# Fitting a minibinder to a Halobacillus RNA 2',3'-cyclic phosphodiesterase

The site on this enzyme, the RNA 2',3'-cyclic phosphodiesterase of Halobacillus, mixes aromatic and aliphatic side chains with lysines, arginines and glutamate across strands and loops. A binder must cover the nonpolar surface while leaving nearby charges either paired or in water. The structures and binding effects described here are computer predictions, plausible but not measured.

Target sequence: MTSHYFVGIPIDPSVIPFLSNWQETLQQHMDYKVWTHPEDFHITLKFLGPSSAEQLQSFVTRLDECDWPEAFSLTIGPGGYFGNPEKPRVFHVNVNLVPALKKIHQLVEEAGKHAGFALEDRRYTPHITLAKKWKGGQSPLIKEADLFAEKVELKVDRFCIFQIHPQQTPKYHKTAVYNLRKGPINGTAN

Starting binder sequence: MKSKDEIEDIVNQILDIAGSADLREALSELIYEIENGIMTEDEAIEEIKEILEDIEYEKNLRKLRR

Here is the predicted structure of the unmutated complex.
């Protein structure tokens, strides 16, 4: 029996009410089969899929050898989507691809390649999924995009390997945590 | 049984032509849901049709952007 995994950035609890509020607003316009549970919000770095214990062990060994960037901040928003704008299969929150995030993504992809996972050579589009598997309704991004125009800061101080338990709620369980170093401390600014 | 294996074979073939990381992730997740008995074969066929529509939409969008 082979479990499925992915690598991702968990969302700081202070940002979860913002995301949940957008889900509530979206529910007034659209119907989706899957609405992300508050404890399952994340930014995917790499989808691993079915992973043997040997592949994961090799992957973890490579991750432990990486020189990770320091903790950093992201801007998230505005709302976005994947798929046909008339039938958006995924409704998400955009994430800006700052240099530190790009570097983490690159290092994770390299580690995965050395551990036998497929290299993702398509453009990396970081995002936070609010809902997926469209079932009806009209996207508010067409005529009411200002409902999803706000941008907020998200602090990133770690990333994780998640195991997927699809019959549970929440379904993403951390199996490894990689803490990023704190930057230089300024006693007056902090 | 056989229908489940045939669906998984089709999904694996579609993975090679998916134009974006999110579509590849959706296909892999669909396999996992089938394996775990969360999704029936009929539901999987409907999901595959929706994913194929998105693949076609992406291809057409690339043509129009030029």
């Amino acid at each position: 029996m082979t479990s499925h995994y992915f690598v991702g950035i968990p969302i700081d609890p202070s940002v979860i009410p913002f995301l949940s509020n957008w889900q509530e607003t979206l529910q007034q316009h659209m119907d989706y089969k899957v609405w992300t549970h508050p404890e399952d919000f994340h930014i995917t770095l790499k989808f691993l899929g079915p992973s043997s214990a040997e592949q994961l062990q090799s992957f973890v060994t490579r991750l432990d050898e990486c020189d990770w960037p320091e903790a950093f901040s992201l801007t998230i928003g505005p709302g976005g989507y994947f798929g046909n704008p008339e039938k958006p299969r995924v409704f998400h929150v955009n994430v800006n691809l700052v240099p530190a995030l790009k570097k983490i993504h690159q290092l994770v992809e390299e580690a995965g390649k050395h551990a036998g996972f497929a290299l993702e050579d398509r453009r990396y589009t970081p995002h936070i999924t609010l809902a997926k598997k469209w079932k009806g309704g009209q996207s508010p991004l067409i005529k009411e995009a200002d409902l999803f125009a706000e941008k907020v800061e998200l602090k990133v101080d770690r990333f994780c390997i998640f195991q997927i338990h699809p019959q549970q709620t929440p379904k993403y369980h951390k199996t490894a945590v990689y803490n990023l170093r704190k930057g230089p401390i300024n006693g007056t600014a902090n | 049984m056989k229908s489940k294996d045939e669906i998984e074979d089709i999904v694996n073939q579609i993975l090679d032509i998916a134009g974006s990381a999110d579509l590849r992730e959706a296909l892999s997740e669909l396999i996992y849901e089938i394996e775990n008995g969360i999704m029936t074969e009929d539901e999987a066929i409907e999901e595959i049709k929706e994913i194929l529509e998105d693949i076609e939409y992406e291809k057409n969008l690339r043509k129009l952007r030029r």

The 66-residue binder lays its second helix along the site, reaching from target E120 past F47 to H4 and P166. Its third helix meets target R89 and the G83–P85 loop. Each design modifies the current lead and is compared with it.

## N36F

With N36F, predicted affinity rises. Asparagine at this position in helix 2 rests against target P166 and makes a backbone hydrogen bond to target Q167. Phenylalanine keeps both and also reaches target M1, probably burying more nonpolar surface. Although binder Y32 loses its hydrogen bonds to the target backbone, this design becomes the current lead.

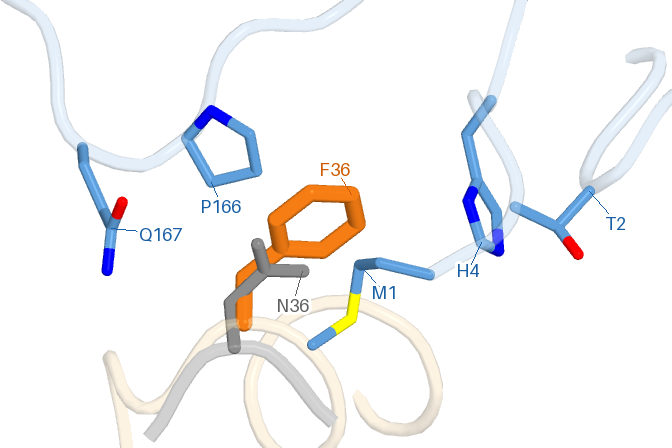
N36F near target M1, P166 and Q167, with the old side chain gray, the new one orange and target residues blue. Throughout, dashed lines are the polar contacts of just the one model drawn; a bond that most other predictions lack is treated as absent in the text.

## D54W+Y57H

Predicted affinity falls sharply with D54W+Y57H. In helix 3, tryptophan trades the aspartate's salt bridge with target R89 for contact with target F82, G83 and R89, while histidine covers less of the target's G83–P85 loop than tyrosine. Binder D22 and E53 also lose salt bridges. Other binder glutamates pair with R89, apparently without making up for the disruption.

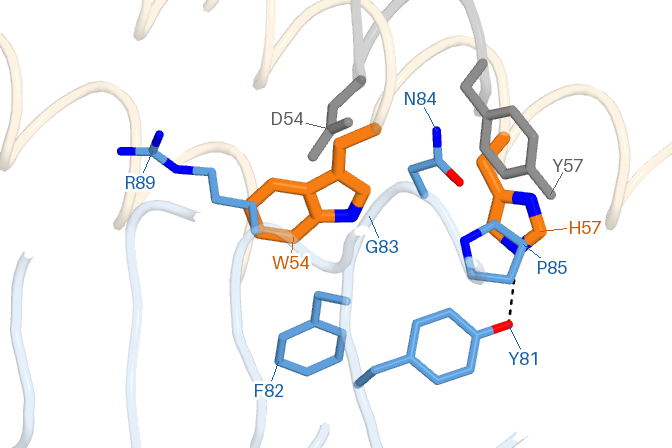
D54W+Y57H beside target F82, G83, P85 and R89.

## E35L+F36S

The E35L+F36S design decreases predicted affinity. Leucine touches target M1, which the glutamate only grazed, but serine gives up the ring's contacts with target M1 and P166, retaining just the backbone bond to Q167. Losing the ring is the likelier cause, given the N36F result.

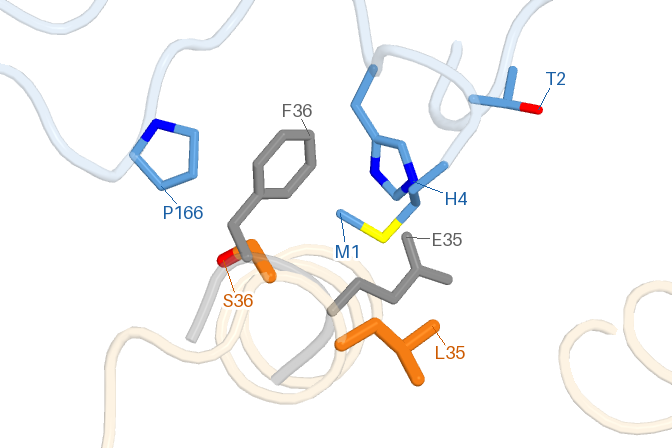
E35L+F36S near target M1, H4 and P166.

## I38A

Predicted affinity falls with I38A. Isoleucine, in the loop after helix 2, lies against target P166 and Q167, whereas alanine makes no lasting contact. A methyl group seems too short to cover this patch, so I38 stays.

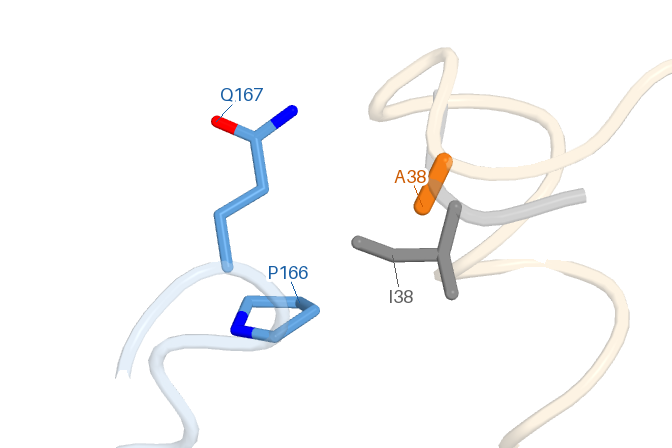
I38A opposite target P166 and Q167.

## A21F+S28M

Together, A21F+S28M increase predicted affinity. Alanine in helix 2 touches only target E120, while phenylalanine extends to target Y124 and H127. Methionine replaces serine against target F47, offering that ring a larger, flexible nonpolar partner. Binder E25 and E35 also gain hydrogen bonds to target T44 and H4, respectively. Both substitutions enter the current lead, their separate contributions unresolved.

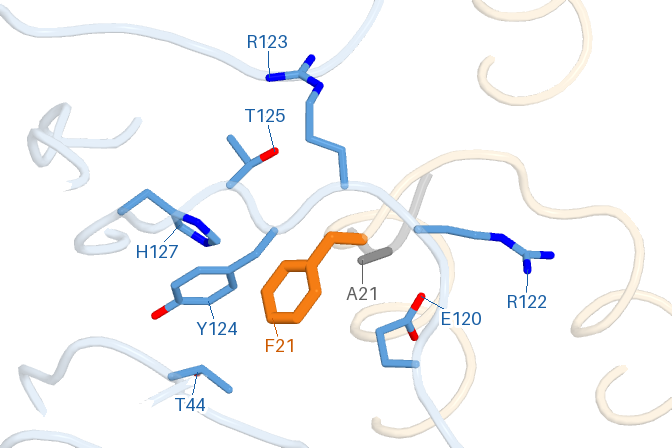
A21F among target E120, Y124 and H127.

## F21P+R24L

F21P+R24L brings a large fall in predicted affinity. Proline touches target T125 but abandons the ring's partners, and leucine forfeits the arginine's salt bridge with target E120. Relieving the like-charge approach to target R122 apparently cannot compensate. The lost ion pair may matter, as may proline's constraint on the backbone of helix 2.

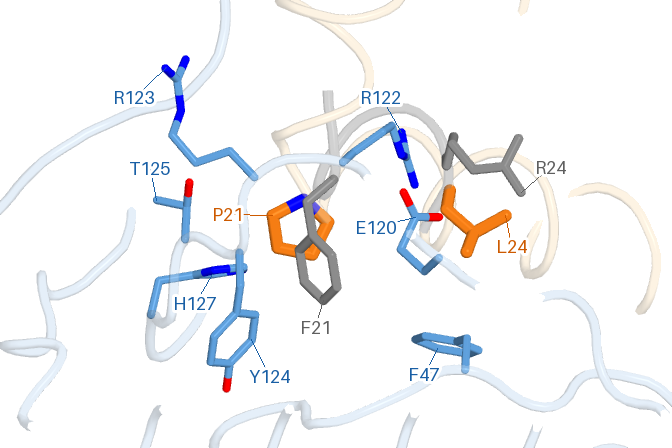
F21P+R24L near target E120, R122, Y124 and T125.

## E50D

Predicted affinity is essentially unchanged by E50D. Neither acid holds a steady target contact from this position in helix 3, so shortening the side chain has little to disturb. The current lead keeps E50.

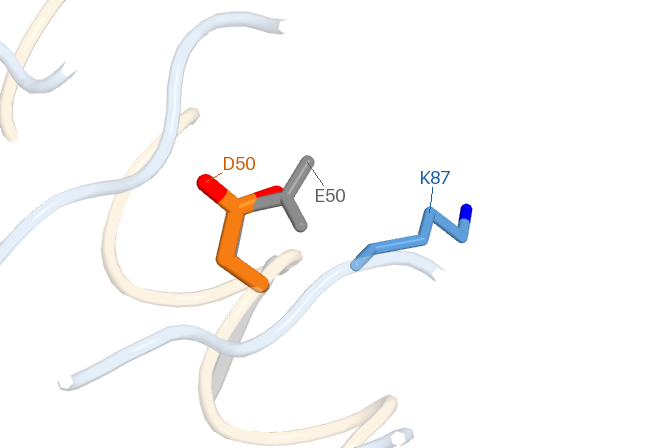
E50D with target K87.

## D16E+Y57N

With D16E+Y57N, predicted affinity holds about level. Position 16 in helix 1 loses its backbone hydrogen bond to target R122, and asparagine withdraws from the target's G83–P85 loop. The salt bridge from binder E53 to target K87 also disappears. These contacts appear dispensable, but neither substitution is adopted.

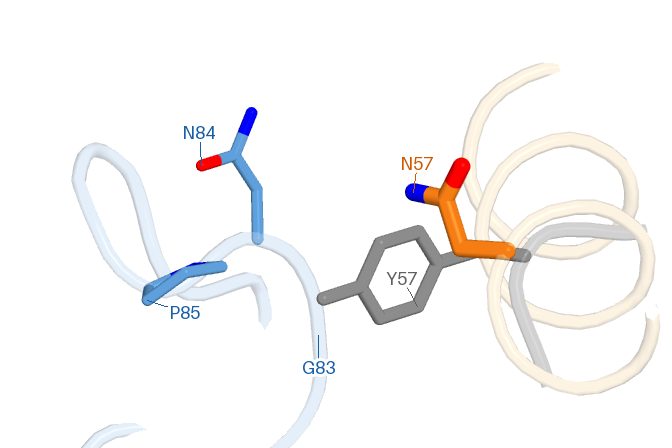
Y57N beside target G83, N84 and P85.

## E50Q

On making E50Q, predicted affinity decreases. Glutamine gains a hydrogen bond to the backbone of target W134, where glutamate had no stable partner, while binder Y57 slips off target G83 and N84. Since aspartate is tolerated here, negative charge may help at a distance on this basic surface.

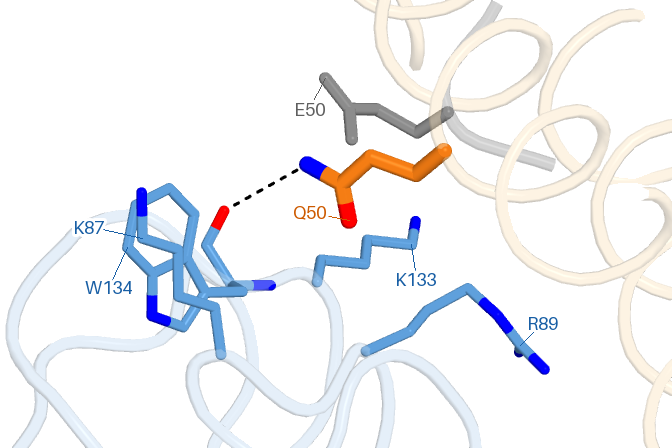
E50Q near target K87, R89, K133 and W134.

## K4I

Predicted affinity falls steeply with K4I. Neither lysine nor isoleucine at this helix 1 position holds a target contact. Elsewhere, binder E25 loses its hydrogen bond to target T44 and contacts around target R122 shift, but these changes do not readily explain so large an effect. The binder keeps K4.

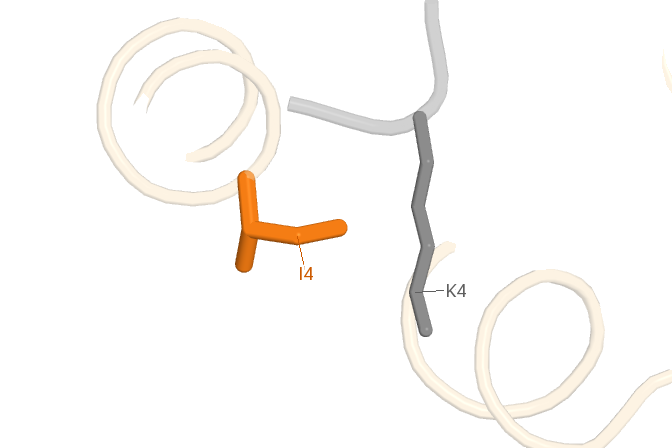
K4I, with the old binder laid onto the new pose and no target residue close enough to be drawn.

## D22Q+E25R

For D22Q+E25R, predicted affinity decreases. Glutamine in helix 2 stays against target F82 but loses the salt bridge to target R89, which binder E47 takes up. Arginine preserves the hydrogen bond to target T44 and adds contact with target F47. Reversing the charge at position 25 may be unfavorable on a site already rich in cations, though that substitution is not isolated.

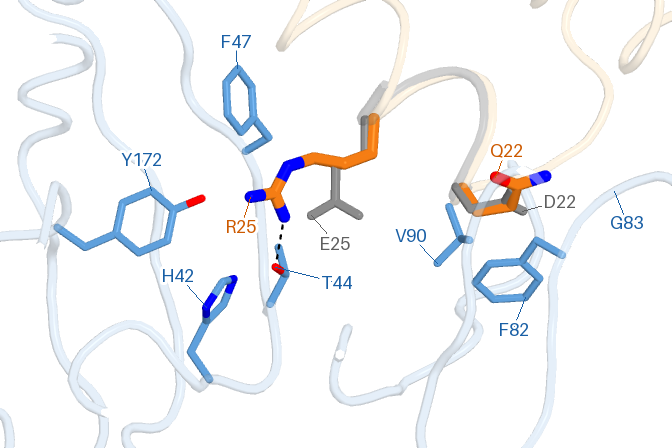
D22Q+E25R near target T44, F47 and F82.

## Y57M

Y57M leaves predicted affinity much the same. Methionine keeps contact with target G83 and N84 but not P85, and Y57 is retained. Position 57 now looks permissive, which suggests that D54W drove the earlier D54W+Y57H result, although histidine is not tested alone.

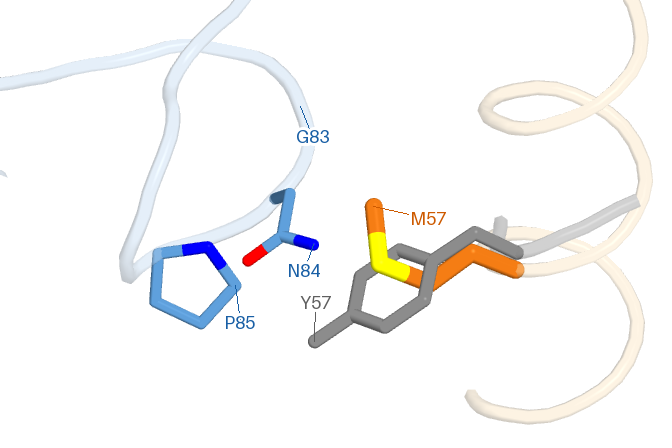
Y57M against target G83, N84 and P85.

## Y32R+E35K

Predicted affinity decreases greatly with Y32R+E35K. Arginine in helix 2 retains the tyrosine's contacts with target H4, I164 and P166 but loses F47, and lysine drops the glutamate's hydrogen bond to target H4. A positive charge may be costly to bury against this largely nonpolar patch near target K171.

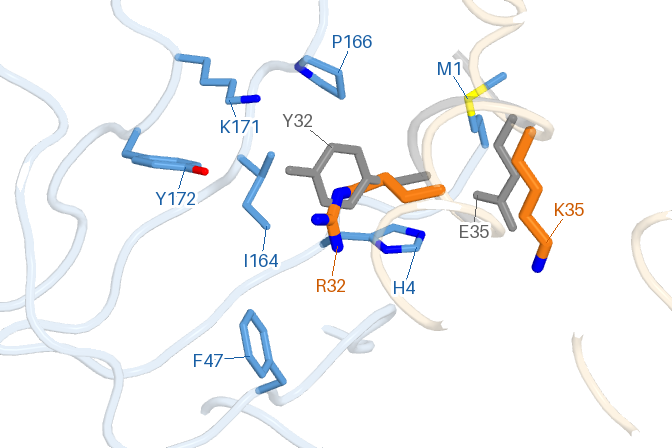
Y32R+E35K near target H4, F47, I164, P166 and K171.

## E35K

With E35K alone, predicted affinity hardly moves. The hydrogen bond to target H4 is again lost, while binder F36 gains contact with that histidine. This implicates Y32R, alone or in combination, in the preceding result. The current lead retains E35.

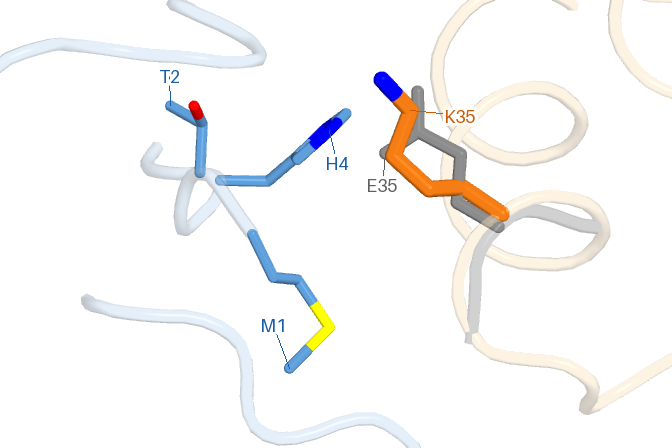
E35K near target M1, T2 and H4.

## D22H+Y32T

Predicted affinity rises with D22H+Y32T. Histidine keeps contact with target F82 without the salt bridge to R89, so that ion pair is evidently not essential. Threonine relinquishes target F47 and P166 but stays against H4 and I164 and hydrogen-bonds to H4. Binder E35 and F36 also settle against that histidine, suggesting that a compact side chain allows a closer fit. The pair joins the current lead, with neither substitution separately credited.

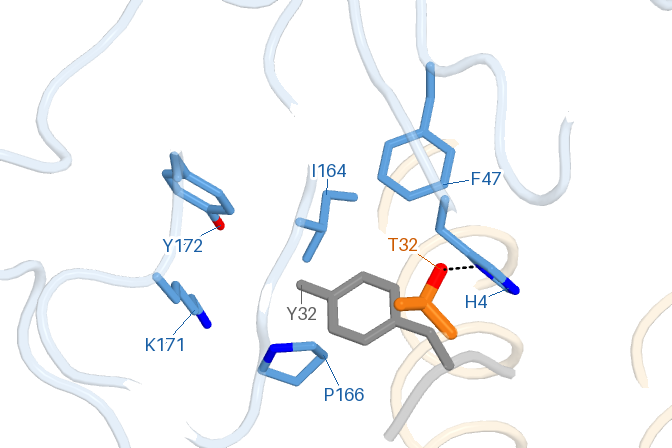
Y32T among target H4, F47, I164 and P166.

## F21Q

F21Q makes little difference to predicted affinity. Glutamine keeps contact with target E120 and Y124, loses H127 and adds a hydrogen bond to the backbone of target T125. F21 stays, but an aromatic ring seems unnecessary here, so its loss alone is unlikely to explain the F21P+R24L result.

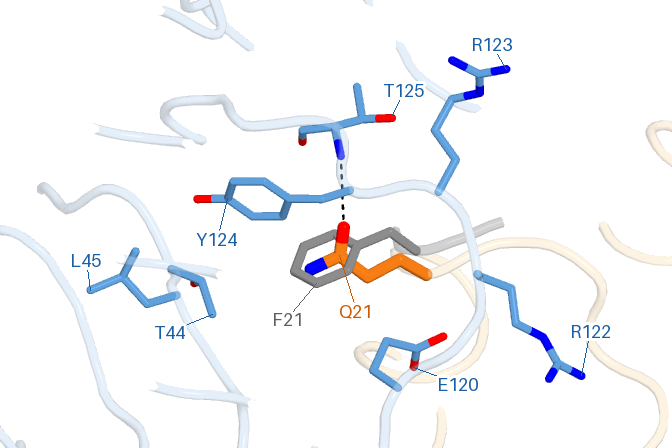
F21Q near target E120, Y124 and T125.

## The resulting binder

The best design carries A21F+D22H+S28M+Y32T+N36F. Its predicted affinity is far higher than that of the starting binder, and its interface is modelled with confidence.

Final binder sequence: MKSKDEIEDIVNQILDIAGSFHLREALMELITEIEFGIMTEDEAIEEIKEILEDIEYEKNLRKLRR

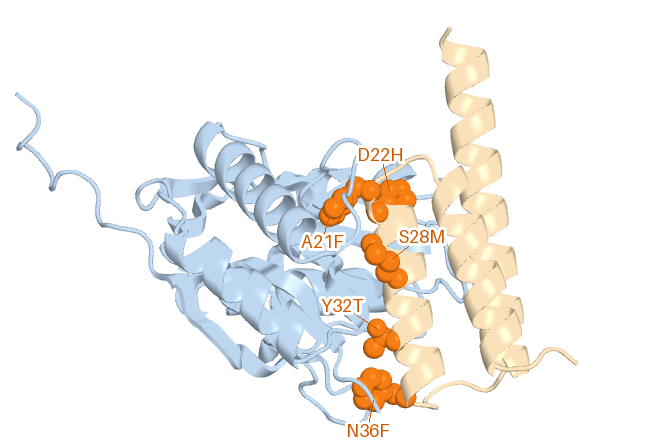
The final complex, with the target pale blue, the binder pale orange and side chains that differ from the start as orange spheres.

## What this target wants from a binder

The predictions favor an interface carried by helix 2 and the loop after it. The clearest preference is for substantial nonpolar side chains at binder positions 36 and 38, covering the target surface around M1 and P166. With support only from paired substitutions, they also favor methionine at 28 against target F47, compact threonine at 32 beside target H4, and histidine at 22 against target F82. Binder position 21 accepts phenylalanine or glutamine, both long enough to reach target Y124, while positions 35 and 57 tolerate varied chemistry.

Among the binder's charged residues, the predictions support keeping R24 opposite target E120, E25 beside target T44, an acid at 50, and K4 despite its distance from the site. Binder E29 and E33 pair with target lysines but remain untested. The predictions disfavor small side chains at 36 and 38 and, from paired substitutions, arginine at 25 or 32, proline at 21 with leucine at 24, and tryptophan at 54.